Q: The target is an ABC transporter C-terminal domain-containing protein from Streptomyces, with this sequence: EERPAAAVSAKDGRAAKKELQKIERRLDKIAGRETTLHQQIADNATDFEKVAKLDAELRELGGERDELEMRWLELAEDA

The starting antibody Fv is: VH: EVQLVESGGSVVQPGRALRLSCAASGITLSFYSMYWVRQAPGKGLEWLGYISSGGRYIYYADSVKGRFTISRDNSKNTLYLQMNSLRIEDTAVYYCAKGMGYTIRARMAFSVWGQGTTVTVSS VL: QSVLTQPRSVSGSPGQSVTISCTGTSSDVGRYNFFSWYQQHPGKAPKFMIYDVSKRASGVPDRFSGSKSGNTASLIISGLQAEDEADYYCSSLASPSRHVFGGGTQLTVL

Co-folded model of the target and the binder:
Amino acid sequence: EERPAAAVSAKDGRAAKKELQKIERRLDKIAGRETTLHQQIADNATDFEKVAKLDAELRELGGERDELEMRWLELAEDA
Amino acid sequence: EVQLVESGGSVVQPGRALRLSCAASGITLSFYSMYWVRQAPGKGLEWLGYISSGGRYIYYADSVKGRFTISRDNSKNTLYLQMNSLRIEDTAVYYCAKGMGYTIRARMAFSVWGQGTTVTVSS
Amino acid sequence: QSVLTQPRSVSGSPGQSVTISCTGTSSDVGRYNFFSWYQQHPGKAPKFMIYDVSKRASGVPDRFSGSKSGNTASLIISGLQAEDEADYYCSSLASPSRHVFGGGTQLTVL
Repeated sequence: EERPAAAVSAKDGRAAKKELQKIERRLDKIAGRETTLHQQIADNATDFEKVAKLDAELRELGGERDELEMRWLELAEDA
Repeated sequence: EVQLVESGGSVVQPGRALRLSCAASGITLSFYSMYWVRQAPGKGLEWLGYISSGGRYIYYADSVKGRFTISRDNSKNTLYLQMNSLRIEDTAVYYCAKGMGYTIRARMAFSVWGQGTTVTVSS
Repeated sequence: QSVLTQPRSVSGSPGQSVTISCTGTSSDVGRYNFFSWYQQHPGKAPKFMIYDVSKRASGVPDRFSGSKSGNTASLIISGLQAEDEADYYCSSLASPSRHVFGGGTQLTVL
């Protein structure tokens, strides 16, 4: 249940905090890209092939965001 | 302005099914985790479940697991709650709620709530 | 079952301060530092007040503040006003996949 004391060190805590910050930066970049993609979909609403490609990218980014958020939560539990 | 509007609440008999909708305006739902919360008459708030922004993770409270299904249609900017095998204890006001903001720390809070839709299960 | 314990009721006089506590177990809740607080007037939807333990939602007066010590989060309301009379709920993560609410606290302003 509890982590061994030797497995939770200052070095491990510092590494976890760095990874949390890296995840947060990537999540910010994903949000920015998603905003751009939604604008592009709105601007090209009648071009069904382009919209389909933009939607596919949105789905991939959403999936990456889901995985990063779950990873962040797991790491925040340890930090 | 960001708004969430629940609909679909009604009076139904035990054992029946009901589908609630939560229509969002002023935001794009795919940026946010979404939640369902209920409140029985005179009682406190009960978290029912969560759907991640990308839709890959869907989790339920033990009280509704196996009977309720959360889904989302991002093209309609709408969140759904399918409620099967309804019981008298499911009588409540049902709220949808949006996770907060862009940062992961803010996403852990219920920042915008709908006005609620009432489900009454009685024979 | 709720793992967050709140007092059933708290009271205070206008102009004074009150504290509403929210206590979780050390194994589940408190570990995430993600306590949030919601105000609910009768017949209304909950209103988002505090997130991430101590950060105020937009438009919330600074007389509302939050803190945490160990497994206990606190909502502090100073300079009590009549409109503060409401129910208050804390919330936190019980695990990465499960949120919980406290049982709620009825604040009476006398």

Where do they meet?

A: On a helical, largely acidic surface. CDR-H2 covers target D66, E67 and M70, CDR-H1 reaches H38, and CDR-H3 and VL lie over the stretch from E69 to E77. All structures and outcomes here are computed, not measured. Antibody residues carry VH or VL, numbered sequentially along each chain; unprefixed residues are the target's. Each mutant is compared with the incumbent, the best design so far.

Q: Would VL Y32I be a predicted gain or loss for binding?

A: A loss. This CDR-L1 tyrosine packs against E77 and hydrogen-bonds to it. Isoleucine cannot make that side-chain bond, but the mutant has no reliable modelled placement, so the cause is uncertain.

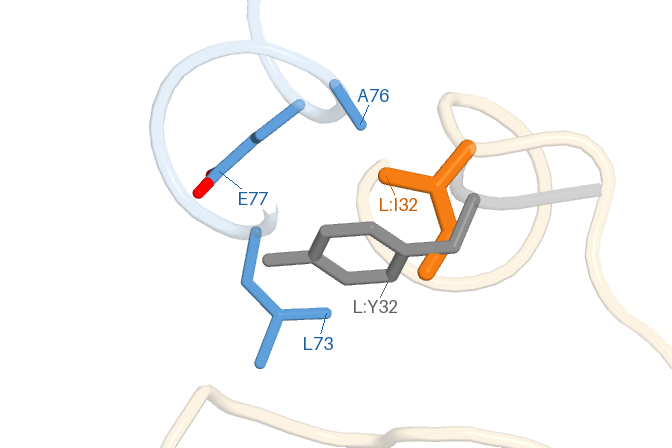
VL Y32I laid onto the earlier pose near L73, A76 and E77, with the old side chain gray, the new one orange and target residues blue. These views use one predicted model apiece and draw its polar contacts as dashes; the text counts only contacts that most of the models share.

Q: If the incumbent acquires VH R56Y, which way does predicted binding move?

A: Downward, most likely. The CDR-H2 arginine forms a salt bridge with E67 and hydrogen bonds to G63 and D66. Removing a positive charge beside these acids plausibly hurts, though this mutant's position on the target is too uncertain to tell.

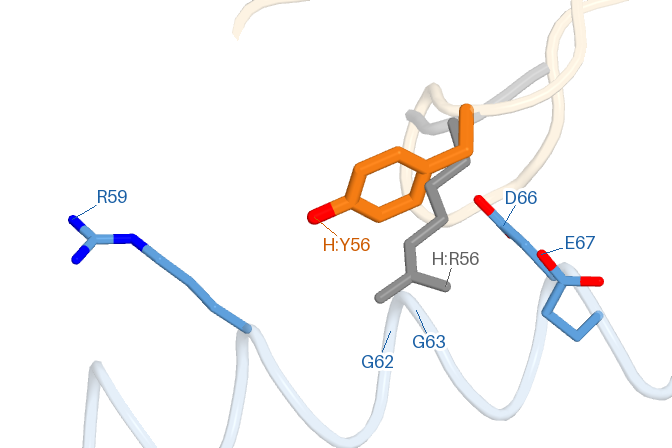
VH R56Y near G63, D66 and E67.

Q: Is VH F31S/M108F expected to enhance or reduce affinity?

A: To enhance it, and the pair becomes the incumbent. In CDR-H1, serine gives up phenylalanine's packing on E34, T35 and H38, only grazing E34 and R65. In CDR-H3, VH F108 keeps methionine's contact with L73, and VH I104 gains L27. A small polar residue may suit the first patch and a ring the second, but their contributions cannot be separated.

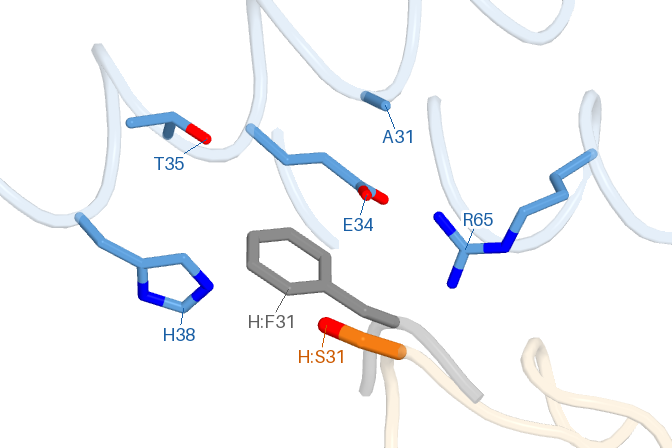
VH F31S near E34, T35, H38 and R65.

Q: Does VH G54A with VL F34L weaken predicted binding?

A: No, it strengthens it, and both are kept. The CDR-H2 alanine retains the backbone hydrogen bond to D66 and adds packing on G62 and D66, while the CDR-L1 leucine only brushes W72, where phenylalanine packed. VH S52 also settles against D66, and VL Y32 against A76. The methyl may fill space left by the target's glycine, though either substitution could be responsible.

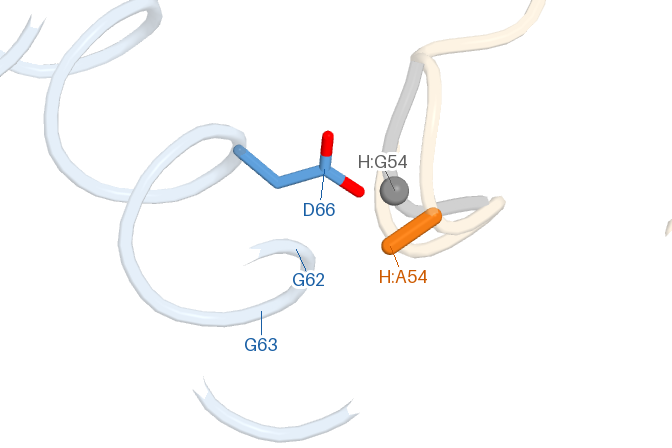
VH G54A near G62, G63 and D66.

Q: Does VH M100G represent a predicted improvement?

A: Yes, an improvement, and it carries forward. Neither residue at this CDR-H3 position touches the target consistently, but VH Y50 now packs on M70. The effect is presumably indirect, perhaps through the loop settling differently.

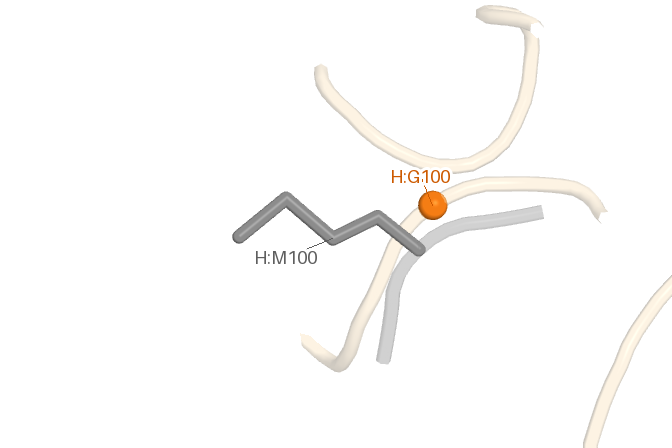
VH M100G, with no target residue close enough to draw.

Q: Following VH Y57R, how does modelled binding compare with the incumbent's?

A: It is far worse. The CDR-H2 tyrosine lies across D66, E67 and M70 and hydrogen-bonds to E67. Arginine keeps M70, bonds to the D66 backbone and forms a salt bridge with E69. However, VH R56 loses its bridge to E67, VH G55 its bond to D66, and VH Y50 its contact with M70. The added charge apparently cannot replace the ring's fit.

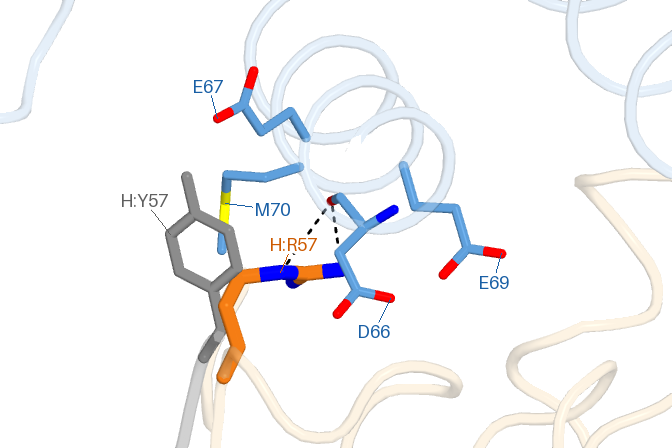
VH Y57R near D66, E67, E69 and M70.

Q: Would VL Y32G be a predicted gain or loss?

A: Neither, so the incumbent stays. Tyrosine by now packs on L73, A76 and E77, whereas glycine just skims the last two. VH Y102 loses A31, but VL L93 gains packing on L73, which may compensate. The ring seems dispensable in this setting.

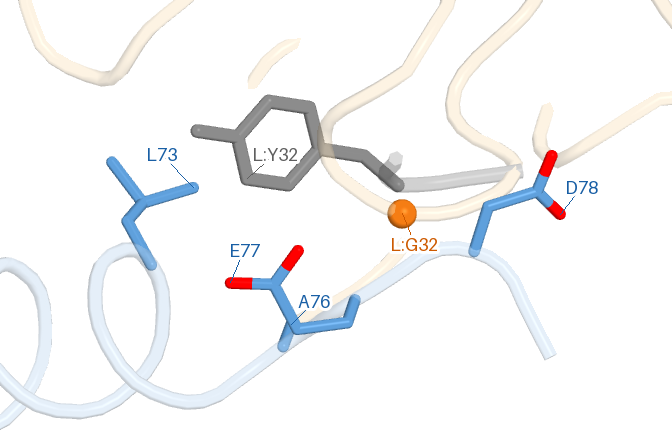
VL Y32G near L73, A76 and E77.

Q: Suppose the incumbent acquires VH R107S. Where does predicted binding go?

A: Downward, most likely. This CDR-H3 arginine packs against E69 and forms a salt bridge with it, despite sitting near the like-charged R65. Serine hardly reaches E69, and VH S30 loses its backbone bond to R65. The bridge seems worth the nearby repulsion.

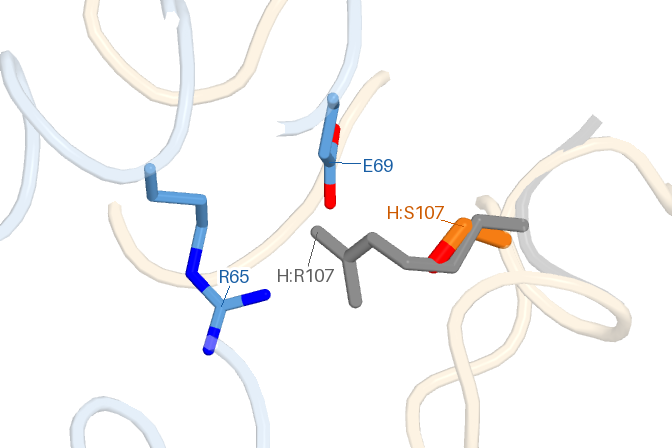
VH R107S near R65 and E69.

Q: Is VH Y57V expected to be affinity-enhancing or affinity-reducing?

A: Reducing. Valine keeps M70 but loses tyrosine's contacts with D66 and E67, and VH Y59 slips off M70. New contacts from VH T28 to H38 and VL Y32 to the L73 backbone do not make up for it. Hydrophobicity alone appears insufficient here.

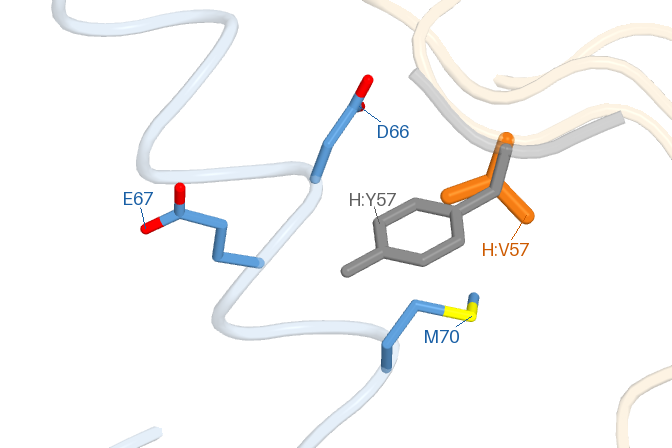
VH Y57V near D66, E67 and M70.

Q: Does VH I104W with VL L93V weaken predicted binding?

A: Yes, severely. The CDR-H3 isoleucine fits among E24, L27, E69 and W72; tryptophan keeps all but E69, which VH F108 picks up. VH R105 loses W72, VL Y32 its packing on E77, and VH S30 its bond to R65. In CDR-L3, valine grazes L73 just as leucine does. Crowding by tryptophan is plausible, but it is not tested alone.

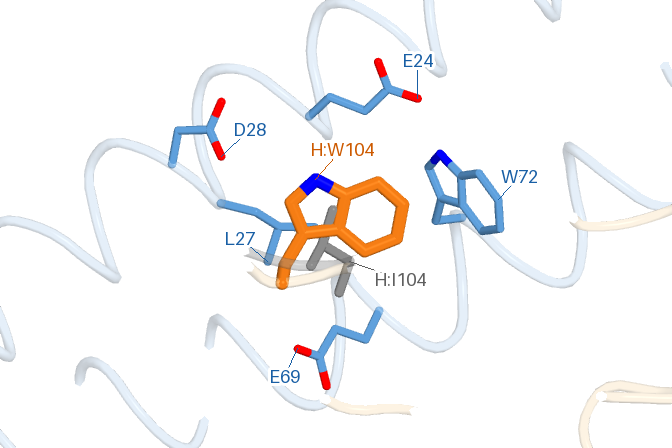
VH I104W near E24, L27, E69 and W72, with the old binder laid onto the new pose.

Q: Is VH Y59I with VL Y32M an improvement in predicted binding?

A: No, a regression. The CDR-H2 tyrosine packs on M70, while isoleucine makes no lasting contact. VL M32 holds E77 but lets go of L73 and A76, and VL R31 and VH Y102 also lose packing. Since glycine is tolerated at VL 32, the lost M70 contact is a reasonable suspect, though unproven.

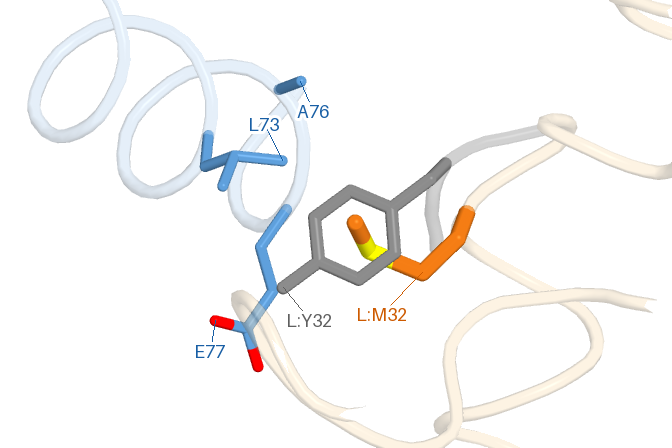
VL Y32M near L73, A76 and E77.

Q: With VH Y57N and VL R31H, how does the binder compare with the incumbent?

A: It is predicted to bind worse. Asparagine touches M70 and bonds to the D66 backbone but loses E67, and VH Y50 leaves M70. In CDR-L1, histidine packs on E77 without arginine's salt bridge. Both substitutions give up a polar interaction with a glutamate, so either could contribute.

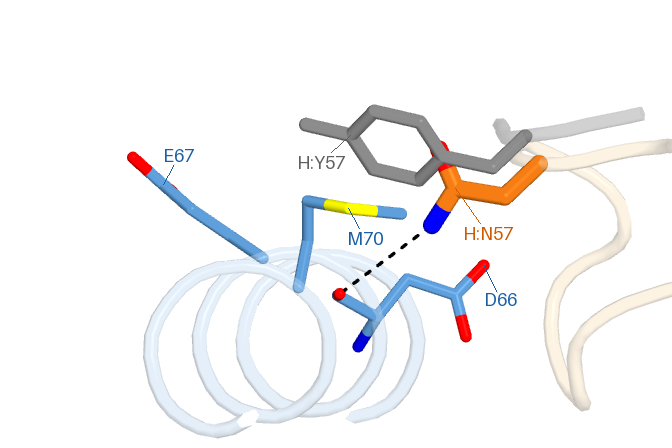
VH Y57N near D66, E67 and M70.

Q: Would VH T28H be a gain or a loss in the predictions?

A: A gain, and it joins the incumbent. Threonine in CDR-H1 has only a glancing contact with H38, whereas histidine packs against it. VH S31 also gains a hydrogen bond to E34. The longer ring probably closes a gap at this edge of the site.

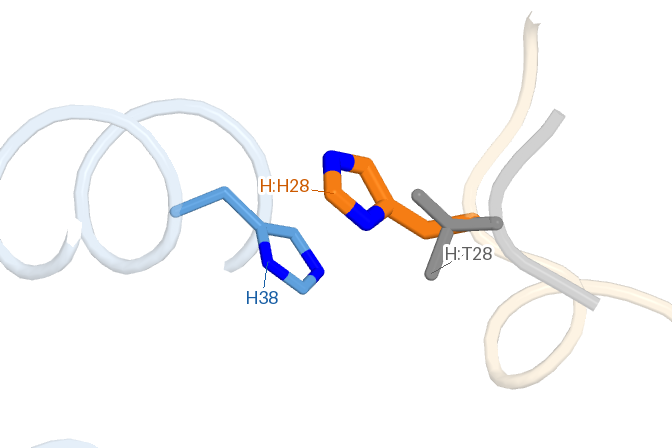
VH T28H near H38.

Q: If the incumbent takes on VH S53H and VL Y32M, which way does predicted binding move?

A: Sharply downward, most likely. The CDR-H2 serine hydrogen-bonds to both R65 and D66; histidine keeps the D66 bonds but only packs on R65. Methionine loses A76 and the hydrogen bond to E77. Although VH H28 gains a bond to H38, VH S30 loses R65, VH Y50 loses M70, and VH R107 loses its packing on E69. Histidine may be too bulky here, but the two effects are entangled.

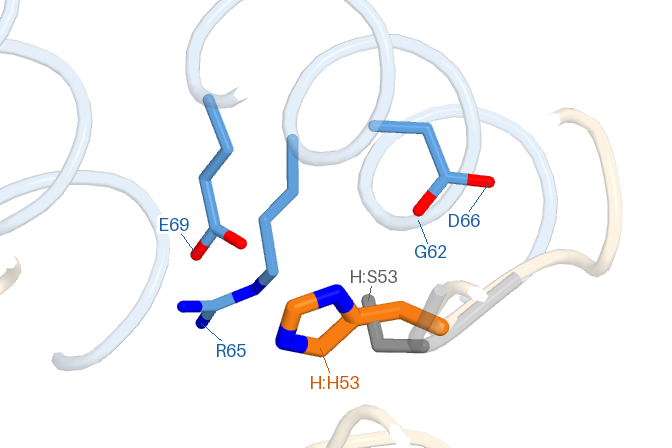
VH S53H near G62, R65, D66 and E69.

Q: With VH H28 now in place, is VH Y57V expected to enhance or reduce affinity?

A: To reduce it, as before. Valine again holds only M70, and this time VH Y50 loses that residue. The backbone bond to R65 passes from VH S30 to VH S31. Every replacement for VH Y57 loses the E67 contact, which suggests that tyrosine's reach and hydroxyl matter.

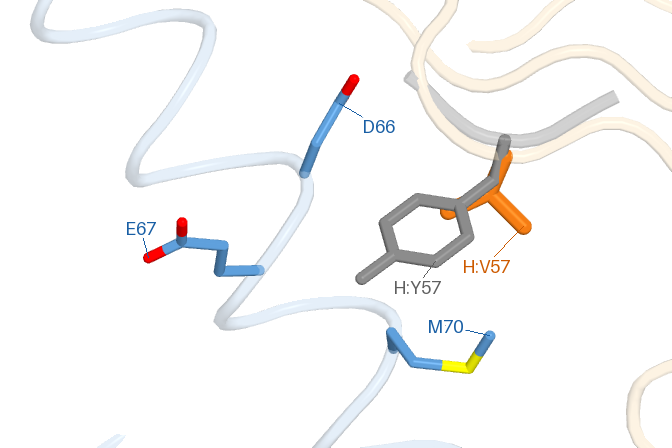
VH Y57V near D66, E67 and M70.

Q: Does VH R105L with VL Y32L weaken predicted binding?

A: No, binding looks unaffected, and neither is adopted. Leucine in CDR-H3 packs on W72 as arginine does, suggesting that this contact needs no charge. VL L32 keeps A76 and E77 but loses L73 and the hydrogen bond. VL R31 gains a salt bridge with D78 while VH I104 loses L27, so gains and losses may cancel.

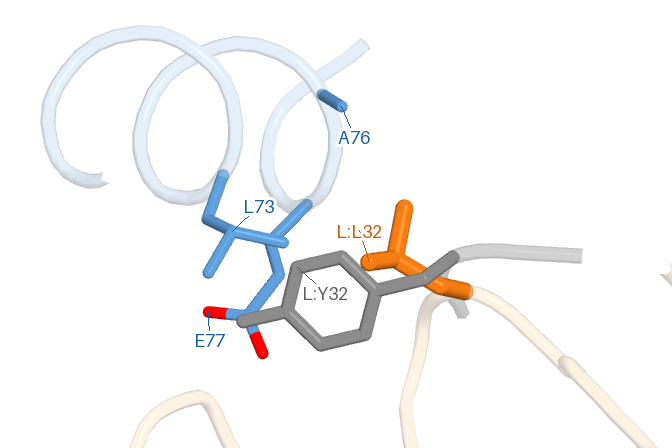
VL Y32L near L73, A76 and E77.

Q: Does VL R31K/L93F represent a predicted improvement?

A: No, it is neither better nor worse, so the incumbent stands. Lysine loosens arginine's packing on E77, while phenylalanine packs on L73, which leucine only grazes. These effects may offset each other, or both may be minor.

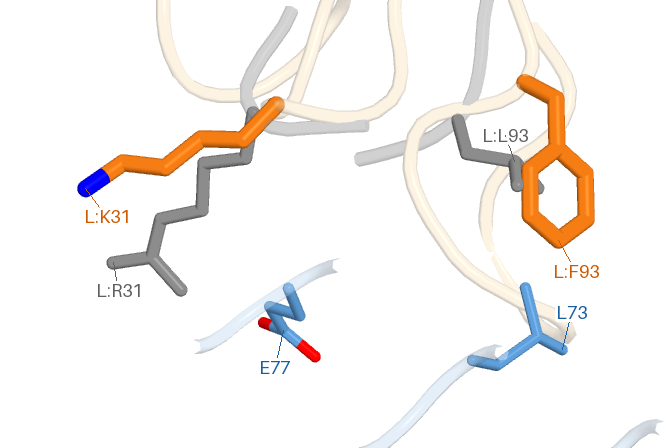
VL R31K/L93F near L73 and E77.

Q: Following VH S52D with VL Y32F, how does modelled binding compare with the incumbent's?

A: It is far worse, with no dependable placement from which to read new contacts. The CDR-H2 serine hydrogen-bonds to D66, so aspartate would put acid against acid. Phenylalanine lacks the hydroxyl that bonds to E77. Repulsion seems the likelier cause, since other mutants tolerate losing that hydroxyl, but this remains an inference.

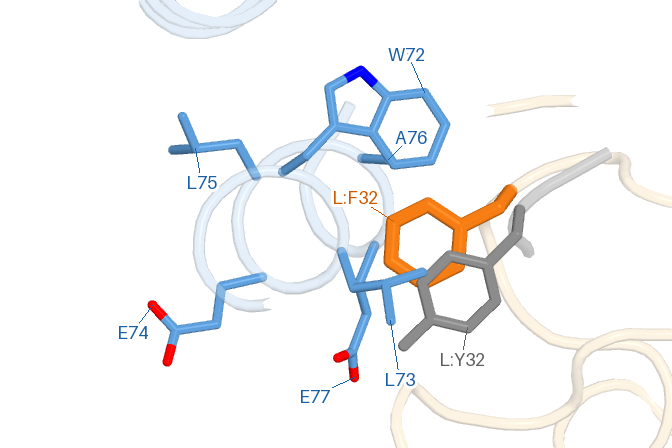
VL Y32F laid onto the earlier pose near L73, A76 and E77.

Q: Which design is best overall?

A: The one carrying VH T28H/F31S/G54A/M100G/M108F and VL F34L. It is predicted to bind far better than the start, with a confidently modelled interface.

Its sequence is: VH: EVQLVESGGSVVQPGRALRLSCAASGIHLSSYSMYWVRQAPGKGLEWLGYISSAGRYIYYADSVKGRFTISRDNSKNTLYLQMNSLRIEDTAVYYCAKGGGYTIRARFAFSVWGQGTTVTVSS VL: QSVLTQPRSVSGSPGQSVTISCTGTSSDVGRYNLFSWYQQHPGKAPKFMIYDVSKRASGVPDRFSGSKSGNTASLIISGLQAEDEADYYCSSLASPSRHVFGGGTQLTVL

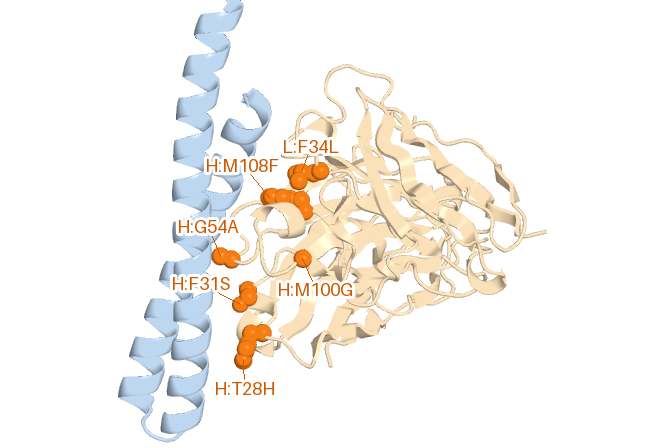
The whole final complex, with the target pale blue, the binder pale orange and side chains that differ from the start as orange spheres.

Q: What does this target want from a binder?

A: The predictions favor a compact CDR-H2 that surrounds D66 with hydrogen bonds, using serines at VH 52 and 53 and the backbone of VH 54 to 56. They favor arginines at VH 56 and 107 for E67 and E69, and tyrosine at VH 57 spanning D66, E67 and M70, with VH Y50 and Y59 also covering M70.

Nearby, the preferred design puts VH I104 against L27 and W72, VH F108 on L73, VH H28 on H38 and VH S31 on E34, with glycine at VH 100. VH 105 and VL 31, 32 and 93 tolerate some changes, although isoleucine at VL 32 fares poorly.

The predictions argue against replacing VH Y57, even with a positive charge, or removing either salt-bridging VH arginine. More tentatively, because the evidence comes from paired substitutions, they disfavor an acid facing D66 and extra bulk at VH 53 or 104.